The surface this binder covers, on an HTH asnC-type domain-containing protein, is an exposed strand edge beside a helix that carries both hydrophobic and charged side chains. The 66-residue minibinder pairs its first strand with that edge and lays its own helix alongside. All structures and binding outcomes here are computed, and none has been measured.

Target sequence: MKETQILDDLDINLIAILRKDGRAPVAKLSQILGVSRGTVQNRLDRLLSSGAILGFTIRAHHEVEQNLIKAVMMIEVAGKSTSQVIQKLRGLPELTHLHTTNGAWDLVANIQTTTLTEFDRVLRMVRMTPGVINSETSILLSSI

Starting binder: VREPTFDAFPNAIIIRESNRPGDPPVMVYARERFVRVVESSSEAVALLAELMPIVEERIRRERAAQ

Structure prediction before any mutation:
């Protein structure tokens, strides 16, 4: 479905609260935002279905996290392709951060996946992106 | 063959992938002189699955020895 993704003040405020407390109950959100519970639920459903909210996650102590694969990827891009590559790579939710750099590499990405199958897919998607010449992915072991 | 950029991570497993003609298409590096050329990202990930527990066990042993 083709829809305009214009967020109003209620949407922005709802997202801001949920960034801080993703488990905030609808009753609490309704109270803070000054709108009905039905309004909150309808907006949340639309933000999720439209992709304005990509999803929810947790932050867990590294000893509790299992099978989480973290990596840093350095990417070399053909001279005029940087904007096109960035646009494509922003579409990959497994790339938790994407930065431009100076020097021998053009982009740095942080990768986080829950399975090796997802990790394989990310590597293939990056490599298949037109304009990517070379990448170097360092697998991060358990945090200290 | 060029040294990996992240040599400051001595226990890292590193996957280098190149679309440049003439380069090995995929290389996997691990500390202690493991270097392997493979044909695809999927082969590199399969090798990563084999290497991760070995490297993690080594780290565990090093901490226990202190």
């Amino acid at each position: 479905m083709k829809e305009t993704q214009i967020l109003d003040d209620l949407d922005i405020n709802l997202i801001a609260i949920l960034r801080k407390d993703g488990r905030a109950p609808v009753a609490k959100l309704s109270q803070i935002l000054g709108v009905s519970r039905g309004t909150v639920q309808n907006r949340l459903d639309r933000l999720l279905s439209s992709g304005a909210i990509l999803g929810f996650t947790i932050r867990a102590h590294h000893e509790v996290e299992q099978n989480l694969i973290k990596a840093v990827m350095m990417i070399e891009v053909a001279g005029k392709s940087t904007s096109q590559v960035i646009q494509k790579l922003r579409g990959l939710p497994e790339l938790t951060h994407l930065h431009t750099t100076n020097g021998a590499w053009d982009l740095v990405a942080n990768i986080q996946t829950t399975t090796l199958t997802e990790f394989d897919r990310v590597l293939r998607m990056v490599r298949m992106t037109p304009g990517v010449i070379n990448s170097e992915t360092s697998i991060l072991l358990s945090s200290i | 063959v060029r040294e990996p950029t992240f040599d400051a991570f001595p226990n890292a497993i590193i996957i280098r992938e190149s679309n440049r003609p003439g380069d090995p298409p995929v290389m996997v590096y691990a500390r202690e002189r493991f270097v392997r050329v493979v044909e695809s990202s999927s082969e590199a990930v399969a090798l990563l699955a084999e290497l991760m527990p070995i490297v993690e066990e080594r780290i565990r042993r090093e901490r226990a020895a202190q």

Each step edits the parent, meaning the best design so far.

Step 1 makes T5N and M52R. Binder loop residue T5 hydrogen-bonds to target W105 and E136, while M52, in the helix, has no lasting contact. Introduced into this binder, the pair is a large improvement for predicted binding, and both edits carry forward. N5 only grazes E136, but R52 hydrogen-bonds to the backbone of target L68. That new anchor for the helix may explain the gain, though neither edit is tested alone.

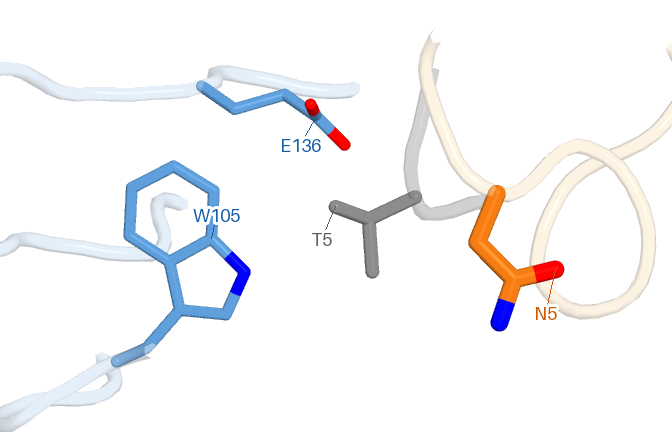
T5N beside target W105 and E136, with the old side chain gray, the new one orange and target residues blue. Only one of the repeated predictions is pictured each time, with dashes for its possible hydrogen bonds; some don't hold up in repeat predictions, and the text doesn't count them.

Step 2 makes I13H and R16E in the binder strand. I13 pairs its backbone with target I139, and R16 forms a salt bridge with target E136. For the complex, this variant is predicted to be a strongly affinity-reducing change. The binder can no longer be placed reliably, so its new contacts are unknown. Repulsion between E16 and E136 is a plausible cause, as is a polar ring beside I139.

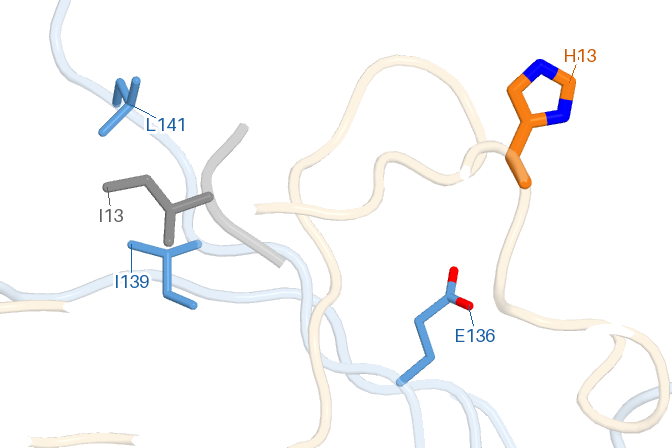
I13H, with the variant laid onto the parent's pose, near target E136, I139 and L141.

Step 3 makes I14S and S40Q. Strand residue I14 rests against target E136 and S138, and loop residue S40 just brushes target R127. The variant gives a predicted affinity loss. S14 hydrogen-bonds to S138, Q40 finds no stable partner, and binder S41 replaces S42 in bonding to target D120. A small hydroxyl may be poor compensation for the lost isoleucine packing.

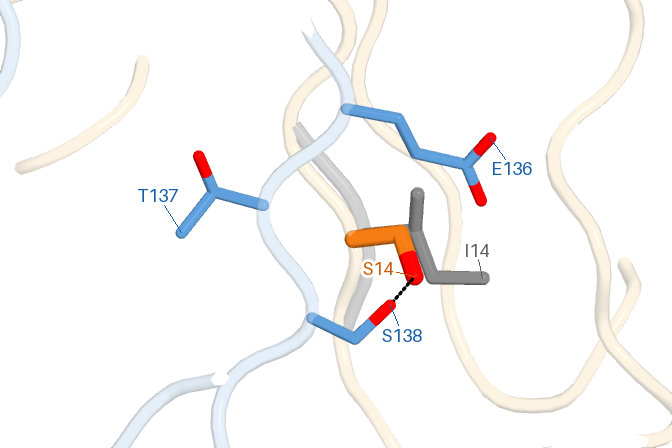
I14S beside target E136, T137 and S138.

Step 4 makes R16Q alone, replacing the strand arginine that forms the salt bridge with target E136. There is reason to expect that R16Q makes binding stronger, and it joins T5N and M52R in the parent. Q16 both hydrogen-bonds to E136 and packs against it, and binder S41 now meets target L123. The shorter, neutral amide probably fits this spot better than arginine, without the repulsion a glutamate would bring.

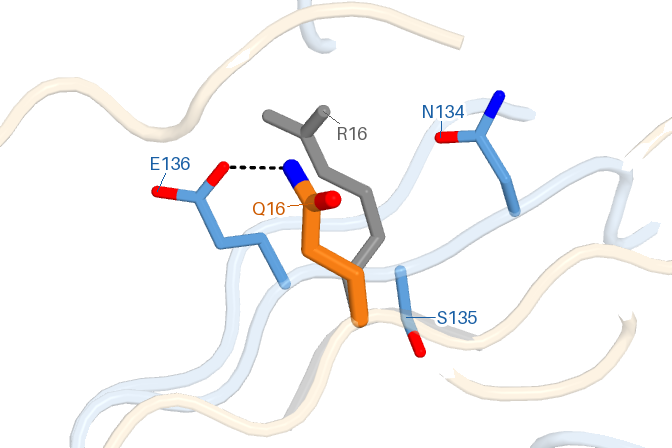
R16Q beside target N134, S135 and E136.

Step 5 makes L48I and I59L in the binder helix. L48 sits against target L116, F119 and I139, and I59 against target L141. The pair is predicted to be unfavorable for binding. L59 still reaches L141, but I48 keeps only I139, and binder V45 loses F119. Isoleucine branches closer to the backbone than leucine, which likely leaves this hydrophobic patch less well filled.

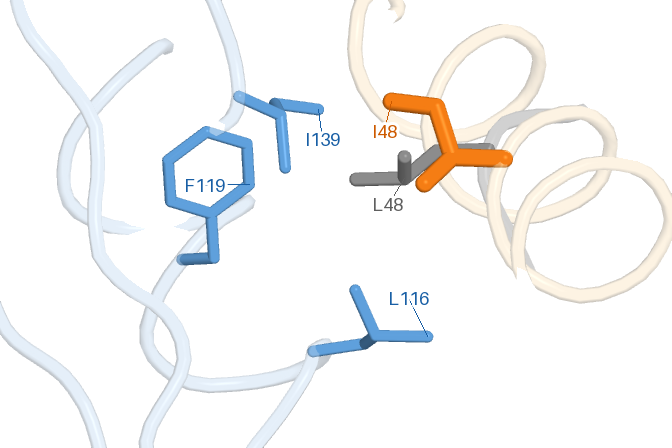
L48I beside target L116, F119 and I139.

Step 6 makes R20Y and S41K. Loop residue R20 forms a salt bridge with target E76 and lies against target I133, while helix residue S41 touches target L123. In this binder, the edits are a large setback for modelled binding. Y20 keeps I133 but gives up the salt bridge, and K41 lies against target R124 and R127. Both edits may be electrostatically costly, one removing an attraction and the other crowding positive charges together.

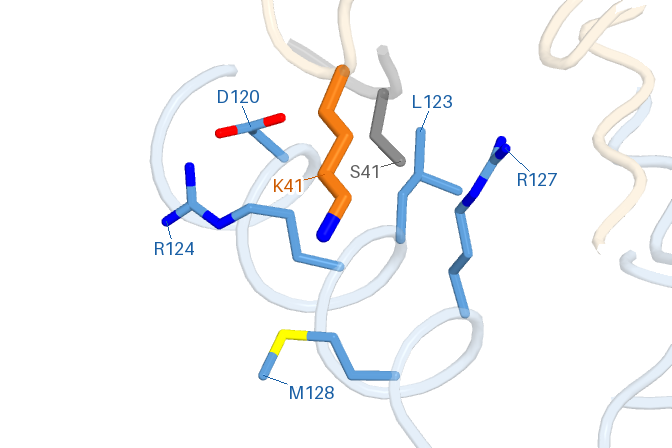
S41K among target D120, L123, R124 and R127.

Step 7 makes S42Y, at a helix serine that hydrogen-bonds to target D120. In the modelled complex, this is a roughly affinity-neutral change, and the parent stays. Y42 bonds to D120 through its backbone, and binder S41 adds a bond to the same aspartate. With D120 still engaged, the serine side chain appears replaceable.

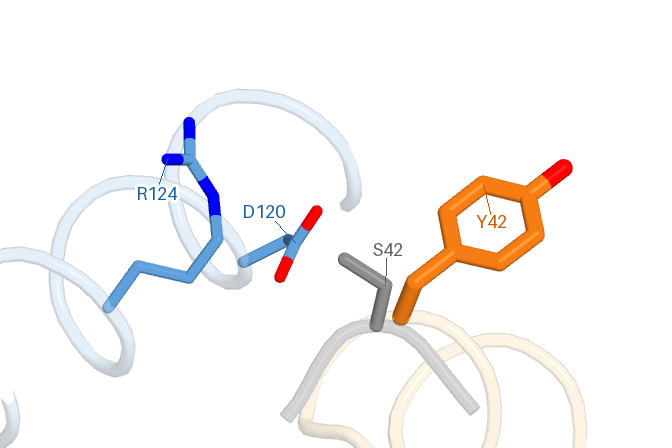
S42Y beside target D120 and R124.

Step 8 makes I14V and E17D in the strand. I14 lies against target E136 and S138. E17 packs against target R127, forms a salt bridge with it, and pairs its backbone with target S135. The predicted result is an affinity loss. Both shorter residues keep all these interactions, so the contacts do not explain the decline.

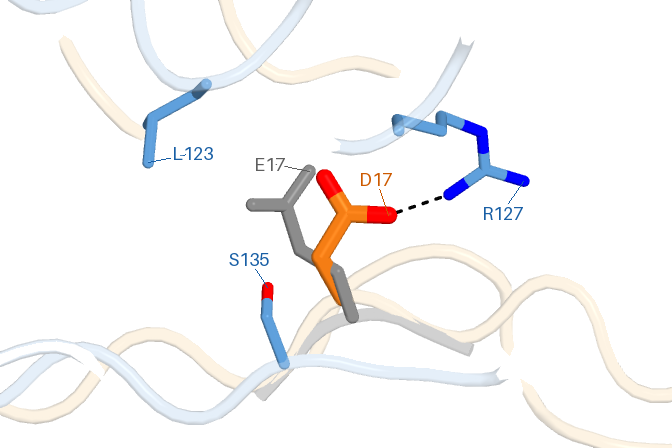
E17D beside target L123, R127 and S135.

Step 9 makes V45I, where the binder helix meets target L116, F119 and D120. This edit is expected to make binding weaker. I45 keeps the same neighbors and binder R2 gains contact with target W105, but R52 loses its bond to the target L68 backbone. The extra carbon may nudge the helix out of an already snug fit.

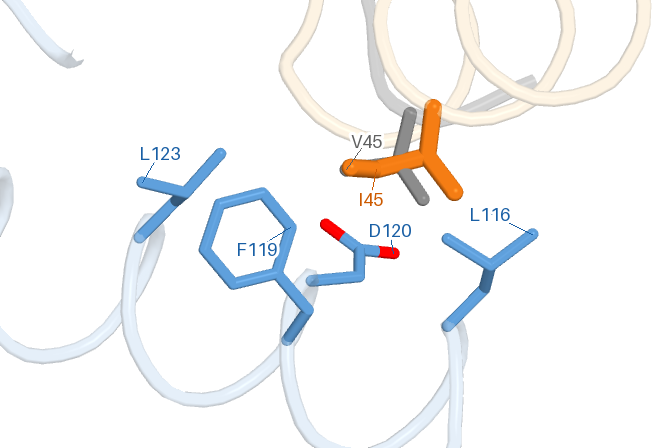
V45I among target L116, F119, D120 and L123.

Step 10 makes S18Q and V55M. The backbone of strand residue S18 hydrogen-bonds to target R127, and helix residue V55 touches target L141. Together the edits are unfavorable for predicted binding. Both contacts survive, and others appear, including binder N19 against target I133. The contacts offer no clear reason why the longer side chains fare worse.

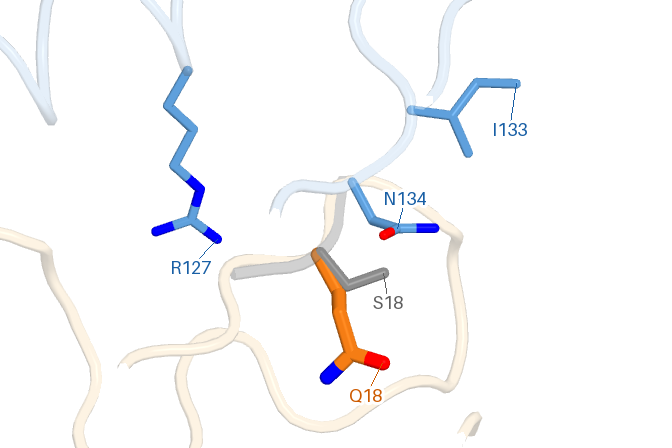
S18Q beside target R127, I133 and N134.

Step 11 makes E17D alone, shortening the strand glutamate that engages target R127 and S135. Introduced by itself, E17D is a setback for predicted binding. The salt bridge, packing and backbone pairing all remain, so aspartate perhaps reaches R127 with poorer geometry. This edit could account for the loss in step 8, leaving the effect of I14V unresolved.

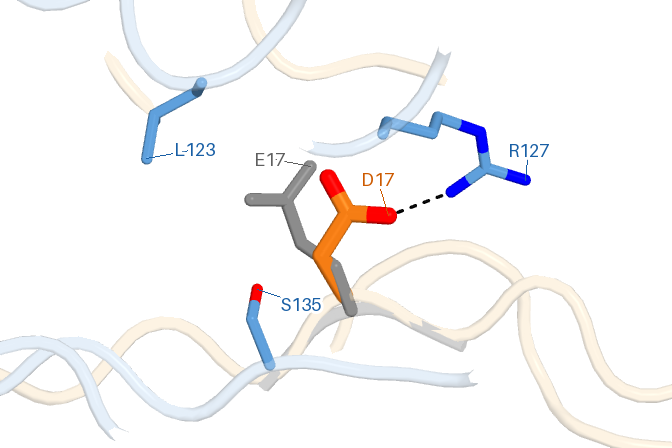
E17D with target L123, R127 and S135.

Step 12 makes P4R and I14R. Loop residue P4 has only glancing contact with target E136, while I14 covers E136 and S138 on the target strand. For the complex, the variant is computed to be affinity-reducing. R4 makes no lasting contact, R14 keeps only S138, and binder Q16 loses both its hydrogen bond and its packing with E136. The long arginine at 14 may disturb Q16, its neighbor on the same face of the strand.

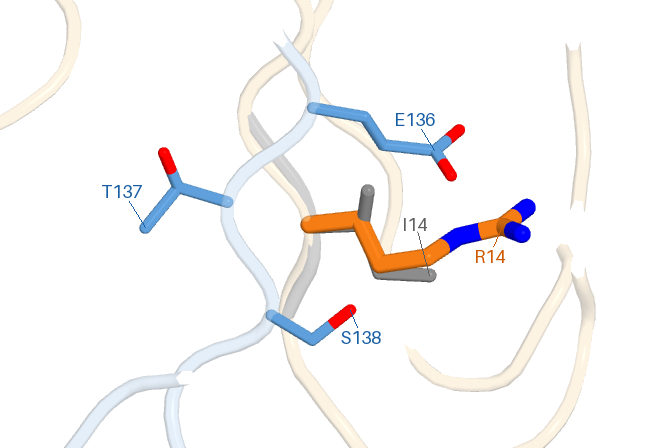
I14R beside target E136, T137 and S138.

Step 13 makes A12S and I13F. Loop residue A12 skims target S138 and I139, and I13 pairs its backbone with I139. The variant gives a large predicted affinity loss. S12 still skims I139, and F13 keeps the backbone bond and adds packing there, but binder V55 parts from target L141. The ring may wedge the helix away from the target, although A12S could also contribute.

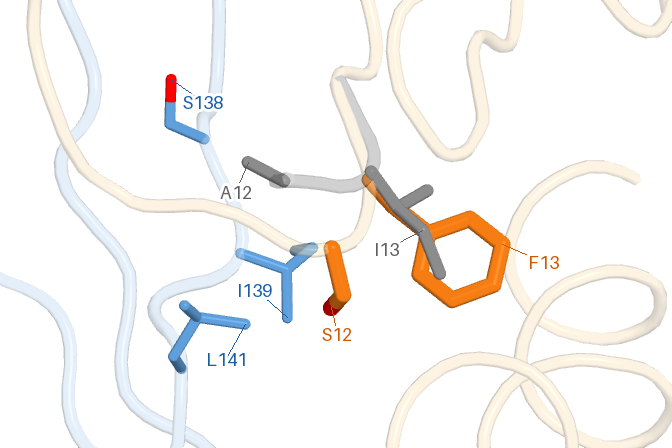
I13F and A12S beside target S138, I139 and L141.

Step 14 makes S42T, again at the helix serine bonded to target D120. The expectation is that binding becomes neither stronger nor weaker, and the edit is not kept. T42 bonds to D120 through both side chain and backbone, while binder E17 loses its packing against target R127. As with tyrosine, the position seems tolerant, and extra hydrogen bonding brings no evident benefit.

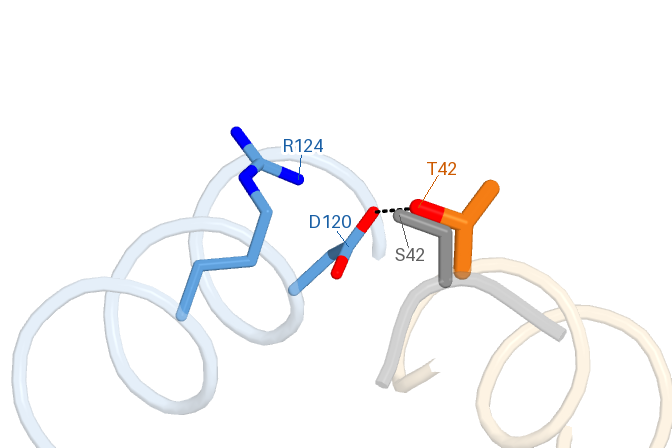
S42T beside target D120 and R124.

Step 15 makes F9I and S18R. In the parent, loop residue F9 spans target V72, S138 and L140, and the S18 backbone bonds to target R127. The pair is strongly unfavorable for modelled binding. I9 reaches only S138, R18 merely brushes target I133 and N134, and hydrogen bonds to R127 are lost at binder positions 18, 19 and 25. Reduced hydrophobic cover and a loosened network around R127 are both plausible causes.

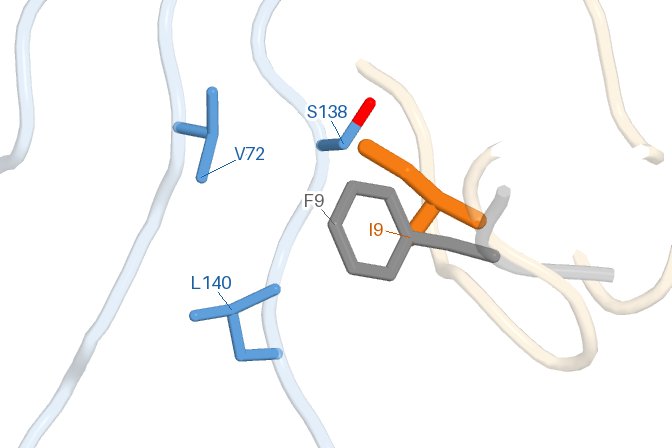
F9I beside target V72, S138 and L140.

Step 16 makes N19Y. This loop asparagine hydrogen-bonds to the backbones of target R127 and V132 and to the R127 side chain, and pairs its own backbone with target I133. In this binder, N19Y is a predicted setback. Y19 packs against R127 and I133 and bonds to both backbones, but loses V132 and the bond to the R127 side chain. Binder S18 and P25 also release R127. The compact amide likely organizes this loop in a way the ring cannot.

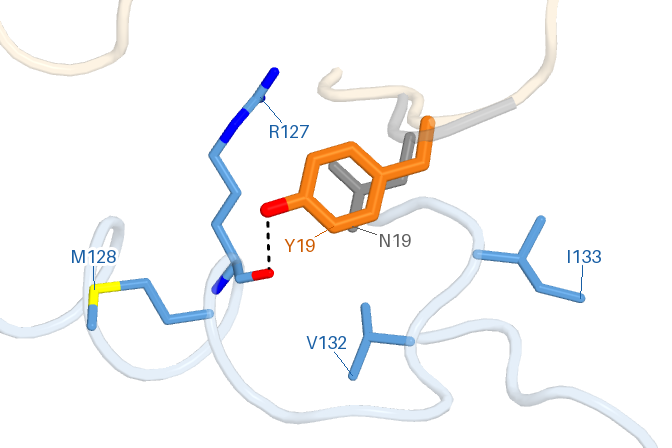
N19Y among target R127, M128, V132 and I133.

Step 17 makes A12M and S42A. A12 lightly touches target S138 and I139, and S42 bonds to target D120. In the modelled complex, this is a sharply affinity-reducing change. M12 settles against target L140, which binder F9 loses, and binder I15 comes off I139. A42 holds D120 through its backbone. Since position 42 tolerates other replacements, crowding by methionine is the likelier cause, though it is not isolated.

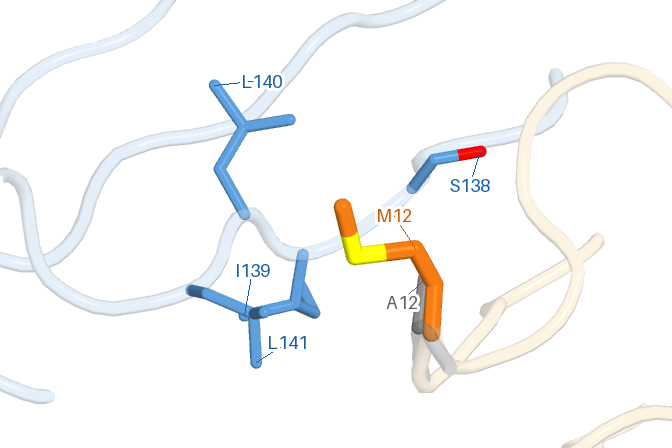
A12M beside target S138, I139, L140 and L141.

Step 18 makes E56A, removing a helix glutamate that hydrogen-bonds to the backbone and side chain of target S142. The prediction is approximate affinity parity, and the parent stays. A56 has no persistent contact, and the rest of the interface is unchanged. The lost bonds may be worth little more than those the same groups can make with water.

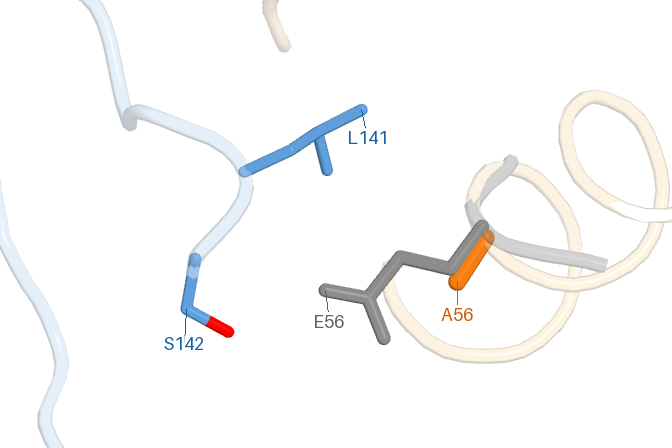
E56A beside target L141 and S142.

Step 19 makes I13Y and I14Y in the strand, where I13 pairs with target I139 and I14 rests on target E136 and S138. There is reason to expect much weaker binding. The tyrosines keep those contacts and Y13 adds packing against I139, but binder R52 and V55 lose target L68 and L141, respectively. The echo of I13F suggests that a ring at 13 displaces the helix, though Y14 may share the cost.

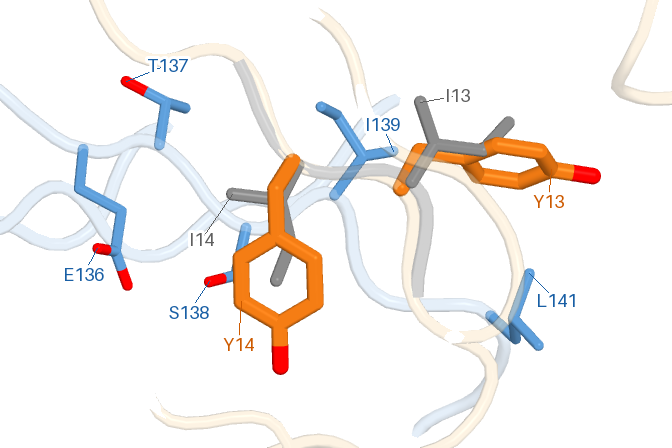
I14Y and I13Y along target E136, T137, S138, I139 and L141.

The best design is the parent from step 4, carrying T5N, R16Q and M52R. Its predicted binding is far better than that of the start, and its interface is modelled with confidence.

Final binder: VREPNFDAFPNAIIIQESNRPGDPPVMVYARERFVRVVESSSEAVALLAELRPIVEERIRRERAAQ

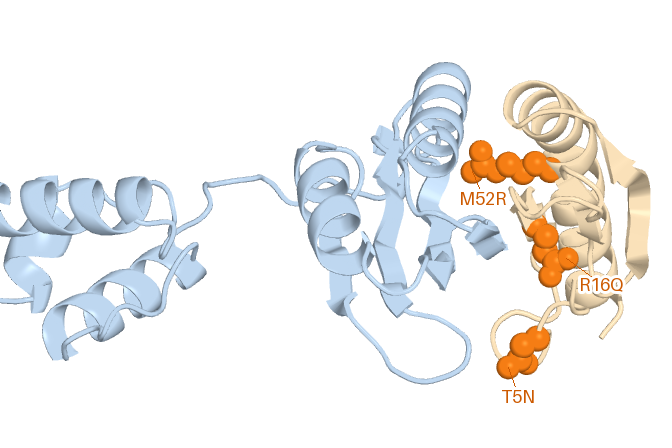
The whole final complex, with the target pale blue, the binder pale orange and the side chains changed by T5N, R16Q and M52R as orange spheres.

The predictions favor a binder that pairs its backbone at positions 13, 15, 17 and 19 with target I139, T137, S135 and I133. Along that stretch they prefer isoleucine at 13 and 14, a neutral glutamine at 16 against target E136, the full length of glutamate at 17 toward target R127, and asparagine at 19 to tie the loop to R127 and V132. On evidence from paired edits, they also favor keeping aromatic F9 over target V72 and L140, and positive R20 beside target E76.

On the binder helix, they favor closely fitted aliphatic side chains, with V45 and L48 on the patch around target L116 and F119, and V55 and I59 on target L141. Arginine at 52, introduced together with N5, reaches the target L68 backbone. Binder positions 42 and 56 tolerate the single replacements tried.

The predictions argue against shortening E17 or enlarging N19 or V45. Less certainly, because the edits come in pairs, they argue against rings at 13, larger residues at 12 and 18, negative charge at 16 and positive charge at 41. A new local contact is a poor guide by itself, since several variants gain one while the helix or loop loses its hold elsewhere.